Substitutions in a minibinder against nitrogen regulation protein NR(II)

The target, from the Enterobacteriaceae sensor kinase NR(II): MATGTQPDAGQILNSLINSILLIDDNLAIHYANPAAQQLLAQSSRKLFGTPLPELLSYFSLNIELMQESLEAGQGFTDNEVTLVIDGRSHILSVTAQRMPDGMILLGDGSDG

The starting binder, 90 residues long: MSEEERRRARARRIILAILEEFAEKAIELLREHGAEDLADEVEELLRQQVEDHKIADPENASEEEYLEFVEAVDSILESIFEKLEEALSQ

Predicted complex (target, then binder):
């Protein structure tokens, strides 16, 4: 079944798309792509305006270190961010990139 | 102009860049798999998004206008995913 024309479409699509969150300098979410909406089990409308710290009461992401690294002109990556949704743990590799007046978070989950 | 309006204008520009990059990658993949008609459809979807952006005033977009833009982008992304799934399942 794994001939040259039959790689799993979901696997190919996942390799193209990380979860993407766009947050502003007040840590409010302004955009979550479909992969992020699926991971967080919430629509973009529900996520819009939600402060990231409200989500991070369930994440291990160190926001202060992330912000300090980006302000210093460095990249930020945390390969062991824990996300708990409905009592289930997921481990993510999170990369952050600075943008004007905010940042973009890219999530790459080996479990999911 | 409020800081909220400024933030939405920045977010809009970034979202469009993300959509363009994803759409360009999807088109490349579709053509590599011989799905030229689907790739043309993605190009048309991307062109339509650019025209819609030219209508909106990004500096003064209300929260409602911004959310409508985000929903339009989500719809376009969903359409692109469906075309990719159709082509890659051949």
């Amino acid at each position: 079944m794994a001939t040259g024309t039959q790689p799993d479409a979901g696997q190919i699509l996942n390799s193209l798309i990380n979860s993407i969150l766009l947050i502003d300098d007040n840590l409010a979410i302004h955009y979550a792509n479909p992969a992020a909406q699926q991971l967080l089990a919430q629509s973009s409308r529900k996520l819009f305006g939600t402060p990231l710290p409200e989500l991070l009461s369930y994440f291990s992401l160190n926001i202060e270190l992330m912000q300090e690294s980006l302000e210093a002109g460095q990249g930020f990556t945390d390969n062991e961010v824990t996300l708990v949704i409905d009592g289930r743990s997921h481990i993510l590799s999170v990369t952050a990139q600075r943008m004007p007046d905010g940042m973009i978070l890219l999530g790459d989950g080996s479990d999911g | 102009m409020s800081e909220e309006e400024r933030r939405r204008a920045r977010a809009r520009r970034i979202i469009l860049a993300i959509l363009e990059e994803f759409a360009e990658k999807a088109i490349e993949l579709l053509r590599e798999h011989g799905a030229e008609d689907l790739a043309d459809e993605v190009e048309e979807l991307l062109r339509q998004q650019v025209e819609d952006h030219k209508i909106a005033d990004p500096e003064n977009a209300s929260e409602e206008e911004y959310l409508e833009f985000v929903e339009a982008v989500d719809s376009i992304l969903e359409s692109i995913f469906e075309k990719l799934e159709e082509a890659l399942s051949q």

The site combines hydrophobic helix residues (Ile12, Leu13, Leu16), a strand surface (Ile20, Leu22, His30, Tyr31, Met99) and the loop residue Phe48. The target also offers acidic Asp24 and Asp101, polar Gln37 and Ser44, and basic Arg45. The binder meets this surface with helices 1 and 3. All structures and binding effects here are computed, not measured, and may be mistaken. Each mutant carries binder substitutions made on the parent sequence, meaning the best design so far.

The computation for R7V/V73Q gives weaker binding than the starting sequence. In helix 1, binder Arg7 forms a salt bridge with target Asp24. Valine reaches target His30 and Asp101 but cannot pair with an acid, which may explain the loss. Binder position 73 only grazes target Tyr31 either way, and binder Leu88 loses its contact with target Ile12.

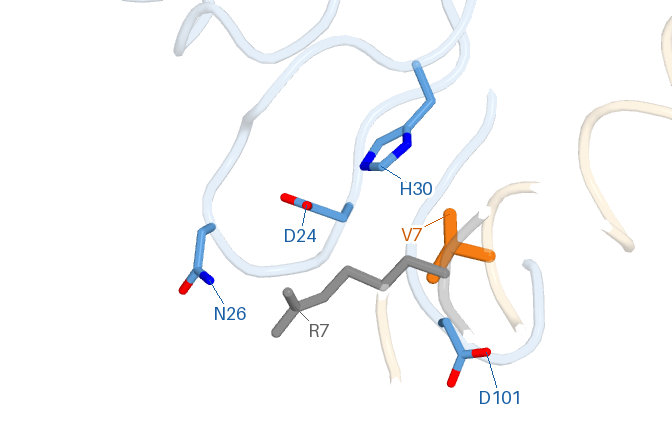
R7V near target Asp24, His30 and Asp101, with the old side chain gray, the new one orange and target residues blue. In every panel, a dashed line is a polar contact in that particular model; the text goes by what most predictions agree on, which may be fewer bonds.

With L67M/F81I, the binder is predicted to hold the target more tightly, and this mutant becomes the parent sequence. In helix 3, binder Leu67 touches only target Phe48, whereas the longer, flexible methionine also reaches Ser44 and Arg45. Binder Ile81 keeps the phenylalanine's contact with target Ile17 but gives up Leu13, and binder Glu78 now meets target Pro34. Methionine's reach is a plausible contributor, though neither substitution is tested alone.

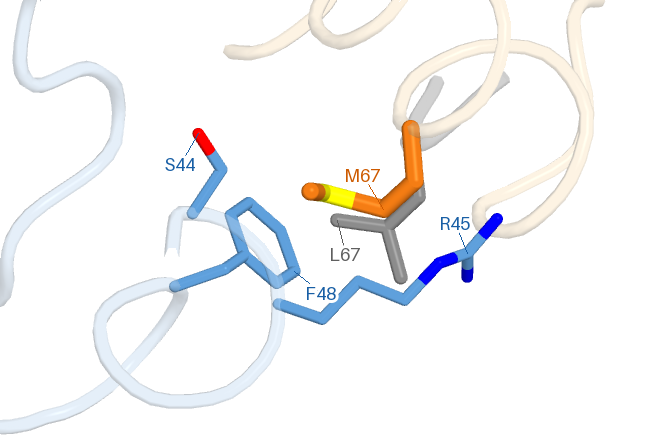
L67M beside target Ser44, Arg45 and Phe48.

Relative to the parent sequence, M67Q/D74G greatly weakens the predicted association, and no reliable bound arrangement emerges. In the parent, binder Asp74 on helix 3 hydrogen-bonds to target Gln37 and Ser44. Glycine removes that side chain and tends to loosen helices, while glutamine puts a polar amide where binder Met67 lies against target Phe48. Either could be costly.

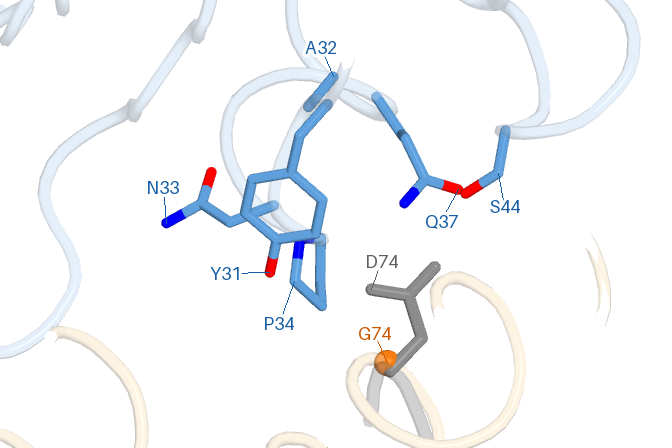
D74G, laid onto the parent's pose, near target Pro34, Gln37 and Ser44.

The predicted affinity of R7T/I15K/E63F/L84V comes out far behind the parent sequence. The mutant's placement is uncertain, so only the old contacts offer clues. Binder Arg7 lies against target His30 and Asp101, binder Ile15 against target Tyr31, binder Glu63 against target Phe48, and binder Leu84 against target Leu13. A lysine charge in the hydrophobic contact at 15 is one possible cause.

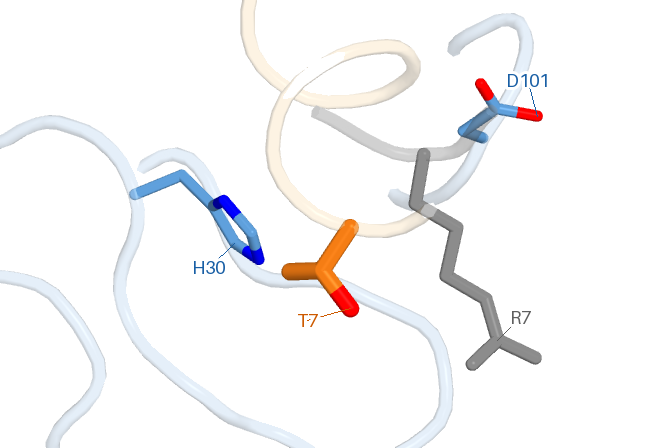
R7T beside target His30 and Asp101.

Computed against the parent sequence, A11V/Y66W/M67Q/S89L is strongly negative for binding, with no dependable model of the complex. Binder Tyr66 hydrogen-bonds to the backbone of target His30 and, like binder Met67, rests on target Phe48. Tryptophan is bulkier and lacks the hydroxyl, and glutamine is more polar than methionine, so this patch may be disrupted. Binder Ala11 and Ser89 have only glancing contacts to lose.

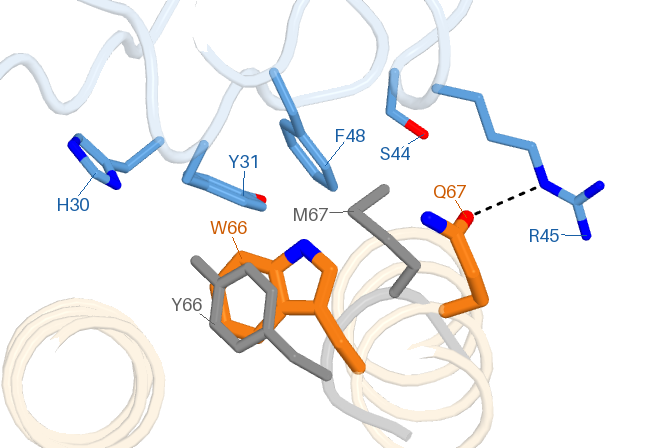
M67Q and Y66W near target His30, Arg45 and Phe48.

The computation for A11F/I14Y/V73I/D74M gives much weaker binding and leaves the binder's position unresolved. In the parent, binder Ala11 sits close to target Leu22, and binder Ile14 fits against target Leu22 and Met99, so aromatic rings may crowd this stretch of helix 1. Methionine at 74 also removes the carboxylate that bonds to target Gln37 and Ser44.

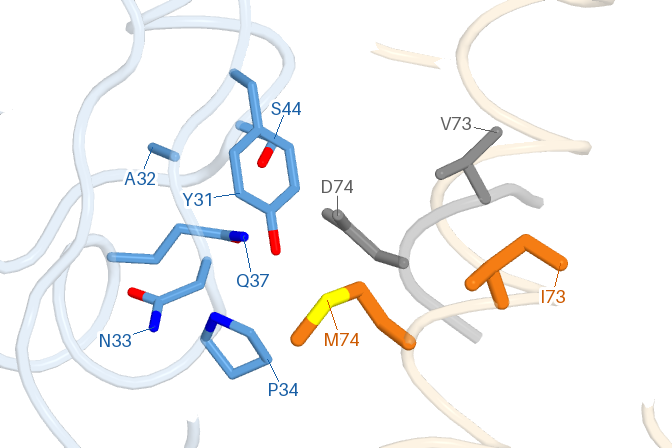
D74M and V73I near target Tyr31, Gln37 and Ser44.

With I15L/E64K/V73S/L77A, the binder is expected to hold far more loosely, and it finds no convincing fit. Binder Glu64 pairs with target Arg45 in the parent, so lysine would put like charges together. The other substitutions reshape binder positions 15 and 73 near target Tyr31 and shorten binder Leu77, which covers target Pro34. Their separate effects are unknown.

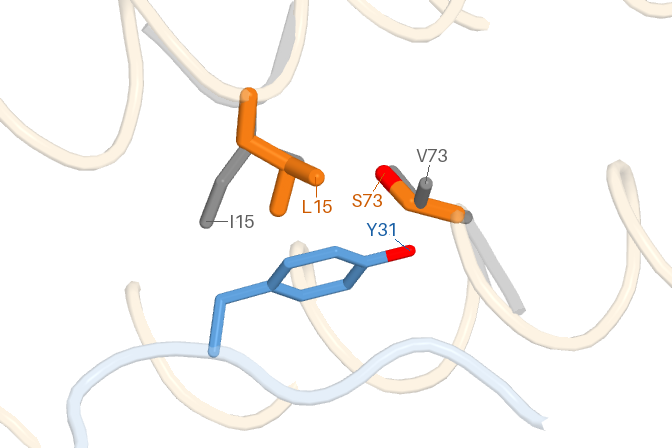
I15L and V73S beside target Tyr31.

Relative to the parent sequence, I15Y/E63W/L84W sharply weakens the modelled association. The original side chains meet target Tyr31, Phe48 and Leu13, respectively, and each gives way to a large aromatic ring. Overfilling the interface is a reasonable guess, but there is no trustworthy bound structure to check it against.

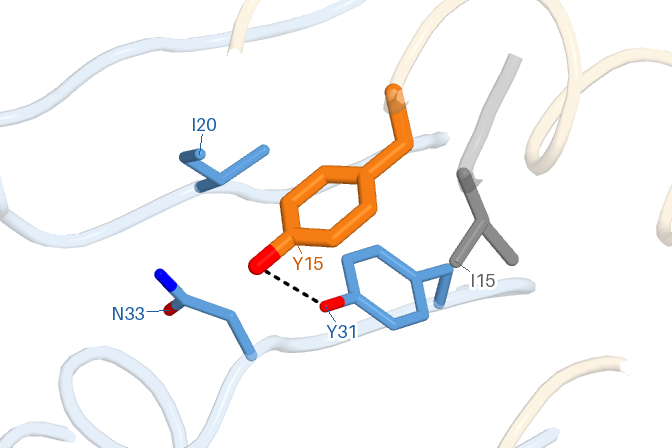
I15Y near target Ile20, Tyr31 and Asn33.

The computed affinity of I18V/M67D/E85M falls far behind the parent sequence, with no clear binding geometry. Valine shortens binder Ile18, which touches target Ile20. Aspartate replaces binder Met67 with a short, charged side chain that probably suits target Phe48 poorly, even with target Arg45 nearby. Binder Glu85 only brushes target Leu13 in the parent.

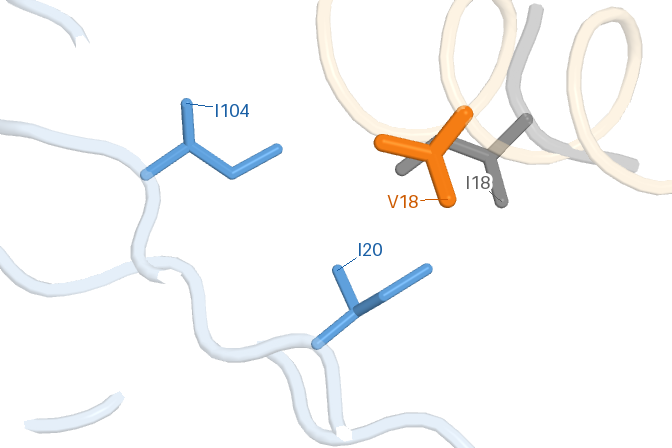
I18V beside target Ile20 and Ile104.

Modelled against the parent sequence, R8K/A11M/Y66L/E78K is strongly negative for binding, and the complex cannot be placed reliably. Leucine cannot supply the hydrogen bond from binder Tyr66 to the target His30 backbone, and methionine at 11 may be too large beside target Leu22. E78K reverses a charge next to target Pro34, while R8K alters a marginal contact with target Phe48.

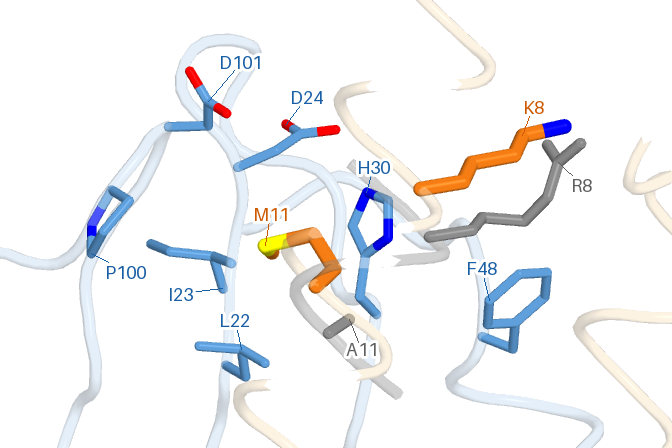
A11M and R8K near target Leu22, His30 and Phe48.

The computation for R7K/R10V gives tighter binding, and both substitutions join the parent sequence. Binder Lys7 keeps arginine's contacts with target His30 and Asp101 and makes a salt bridge to target Asp24, which Arg7 lacks in the preceding parent. Binder Val10 still rests on target Pro100 but gives up a salt bridge to Asp101. That bridge appears dispensable, at least when these substitutions come together.

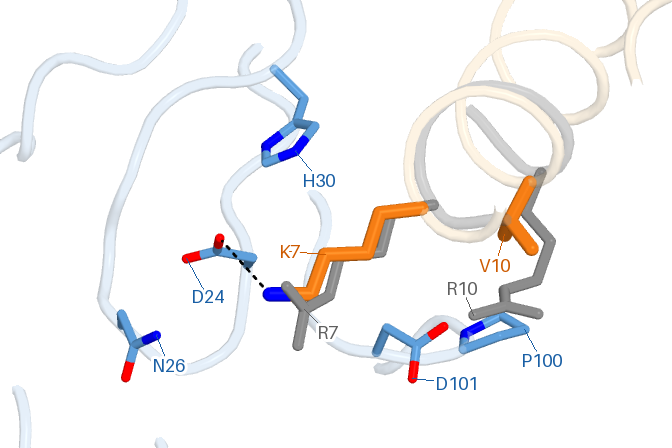
R7K and R10V near target Asp24, His30, Pro100 and Asp101.

With I14N/F22N/L77F/E78Q, the binder is predicted to hold far more loosely. Binder Asn14 stays against target Leu22 and Met99 and adds a hydrogen bond to the Pro100 backbone, while binder Asn22 remains on target Leu16. Binder position 77 shifts from target Pro34 to Tyr31, Gln78 keeps little contact with that proline, and binder Glu71 stops packing against target Arg45. The new hydrogen bond may not repay the cost of burying amides against hydrophobic side chains.

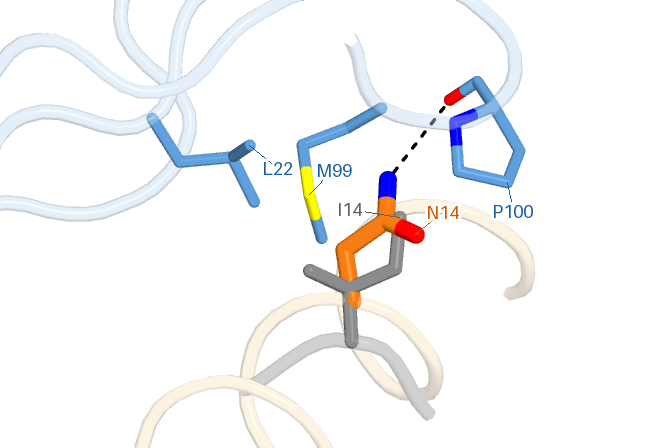
I14N beside target Leu22, Met99 and Pro100.

Relative to the parent sequence, L77N/E78L/E85K strengthens the predicted association, and all three are carried forward. Binder Asn77 keeps the contact with target Pro34 and adds a hydrogen bond to Tyr31. Binder Leu78 offers the same proline a nonpolar surface in place of an acid. Binder Lys85 lies against target Leu13, which glutamate hardly reaches. Each of these helix 3 changes could contribute.

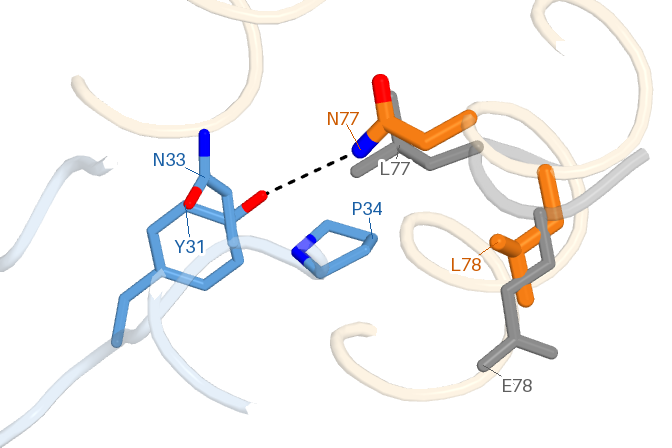
L77N and E78L near target Tyr31, Asn33 and Pro34.

The modelled affinity of I14L/V70A/L88V comes out far behind the parent sequence. Alanine at binder position 70 loses valine's contact with target Tyr31, which may leave a gap in the interface. The other contacts do not explain the drop. Binder Leu14 keeps target Leu22, Met99 and Met103 and adds Pro100, and binder Val88 settles on target Ala9, which leucine only skims.

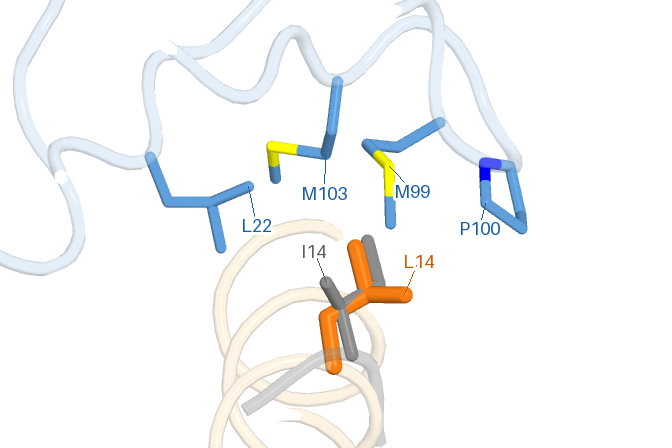
I14L among target Leu22, Met99, Pro100 and Met103.

Computed against the parent sequence, I18T/K25R/L29V/D52Y is positive for binding and becomes the new parent. In helix 1, binder Arg25 and Val29 both engage target Leu16, where their predecessors make little or no contact. Binder Thr18 largely withdraws from target Ile20 and Leu105, while binder Ala11 gains target Met103. Position 52, in binder helix 2, has no lasting target contact either way. The added packing may outweigh what is lost at 18.

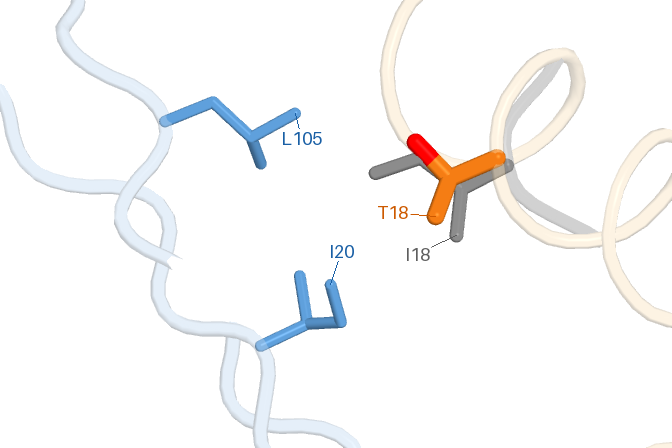
I18T beside target Ile20 and Leu105.

The computation for E64D/Y66W/L78F/L88F gives much weaker binding. The shorter binder Asp64 loses the salt bridge to target Arg45, and binder Trp66 keeps target Phe48 but loses the hydrogen bond to His30. Binder Phe78 stays on target Pro34, and binder Phe88 trades target Ala9 and Leu13 for Pro7. Binder Lys7 also loses its bridges to target Asp24 and Asp25. Extra packing by binder Ile81 and Lys85 apparently cannot offset these losses.

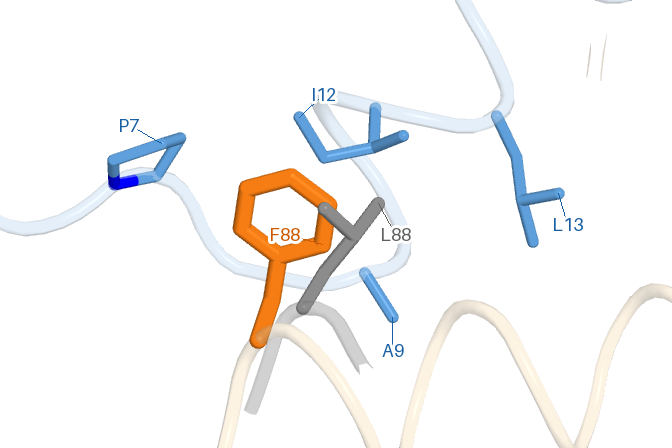
L88F near target Pro7, Ala9, Ile12 and Leu13.

The best design overall combines L67M/F81I, R7K/R10V, L77N/E78L/E85K and I18T/K25R/L29V/D52Y. It is predicted to bind far better than the start, with a confidently modelled interface.

Its sequence: MSEEERKRAVARRIILATLEEFAERAIEVLREHGAEDLADEVEELLRQQVEYHKIADPENASEEEYMEFVEAVDSINLSIIEKLKEALSQ

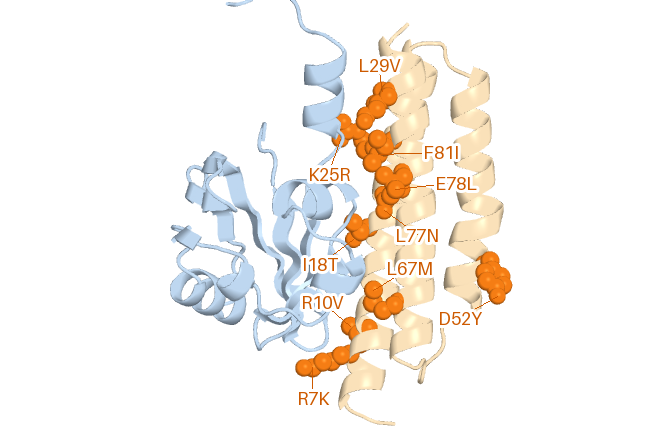
The final complex, with the target pale blue, the binder pale orange and side chains that differ from the start as orange spheres.

On binder helix 1, the predictions favor lysine at 7 to pair with target Asp24 and Asp25, followed by compact hydrophobic side chains. Binder Val10, Ala11 and Ile14 cover the target around Leu22, Pro100 and Met103, and binder Ile15 meets target Tyr31. Further along, binder Phe22, Arg25 and Val29 cover target Leu16 and Ile17.

On helix 3, they favor polar groups with specific partners: binder Glu64 and Glu71 for target Arg45, binder Tyr66 for the target His30 backbone, binder Asp74 for target Gln37 and Ser44, and binder Asn77 for target Tyr31. Nonpolar packing surrounds these, with methionine at 67 on target Phe48, valine at 70 on target Tyr31 and leucine at 78 on target Pro34. Binder Ile81, Leu84, Lys85 and Leu88 line the hydrophobic patch around target Leu13.

The predictions disfavor mutants that remove those polar pairings, enlarge binder position 11, put polar residues at 14 or 67, or trim position 70. Because every mutant carries several substitutions, these preferences are inferences from combinations.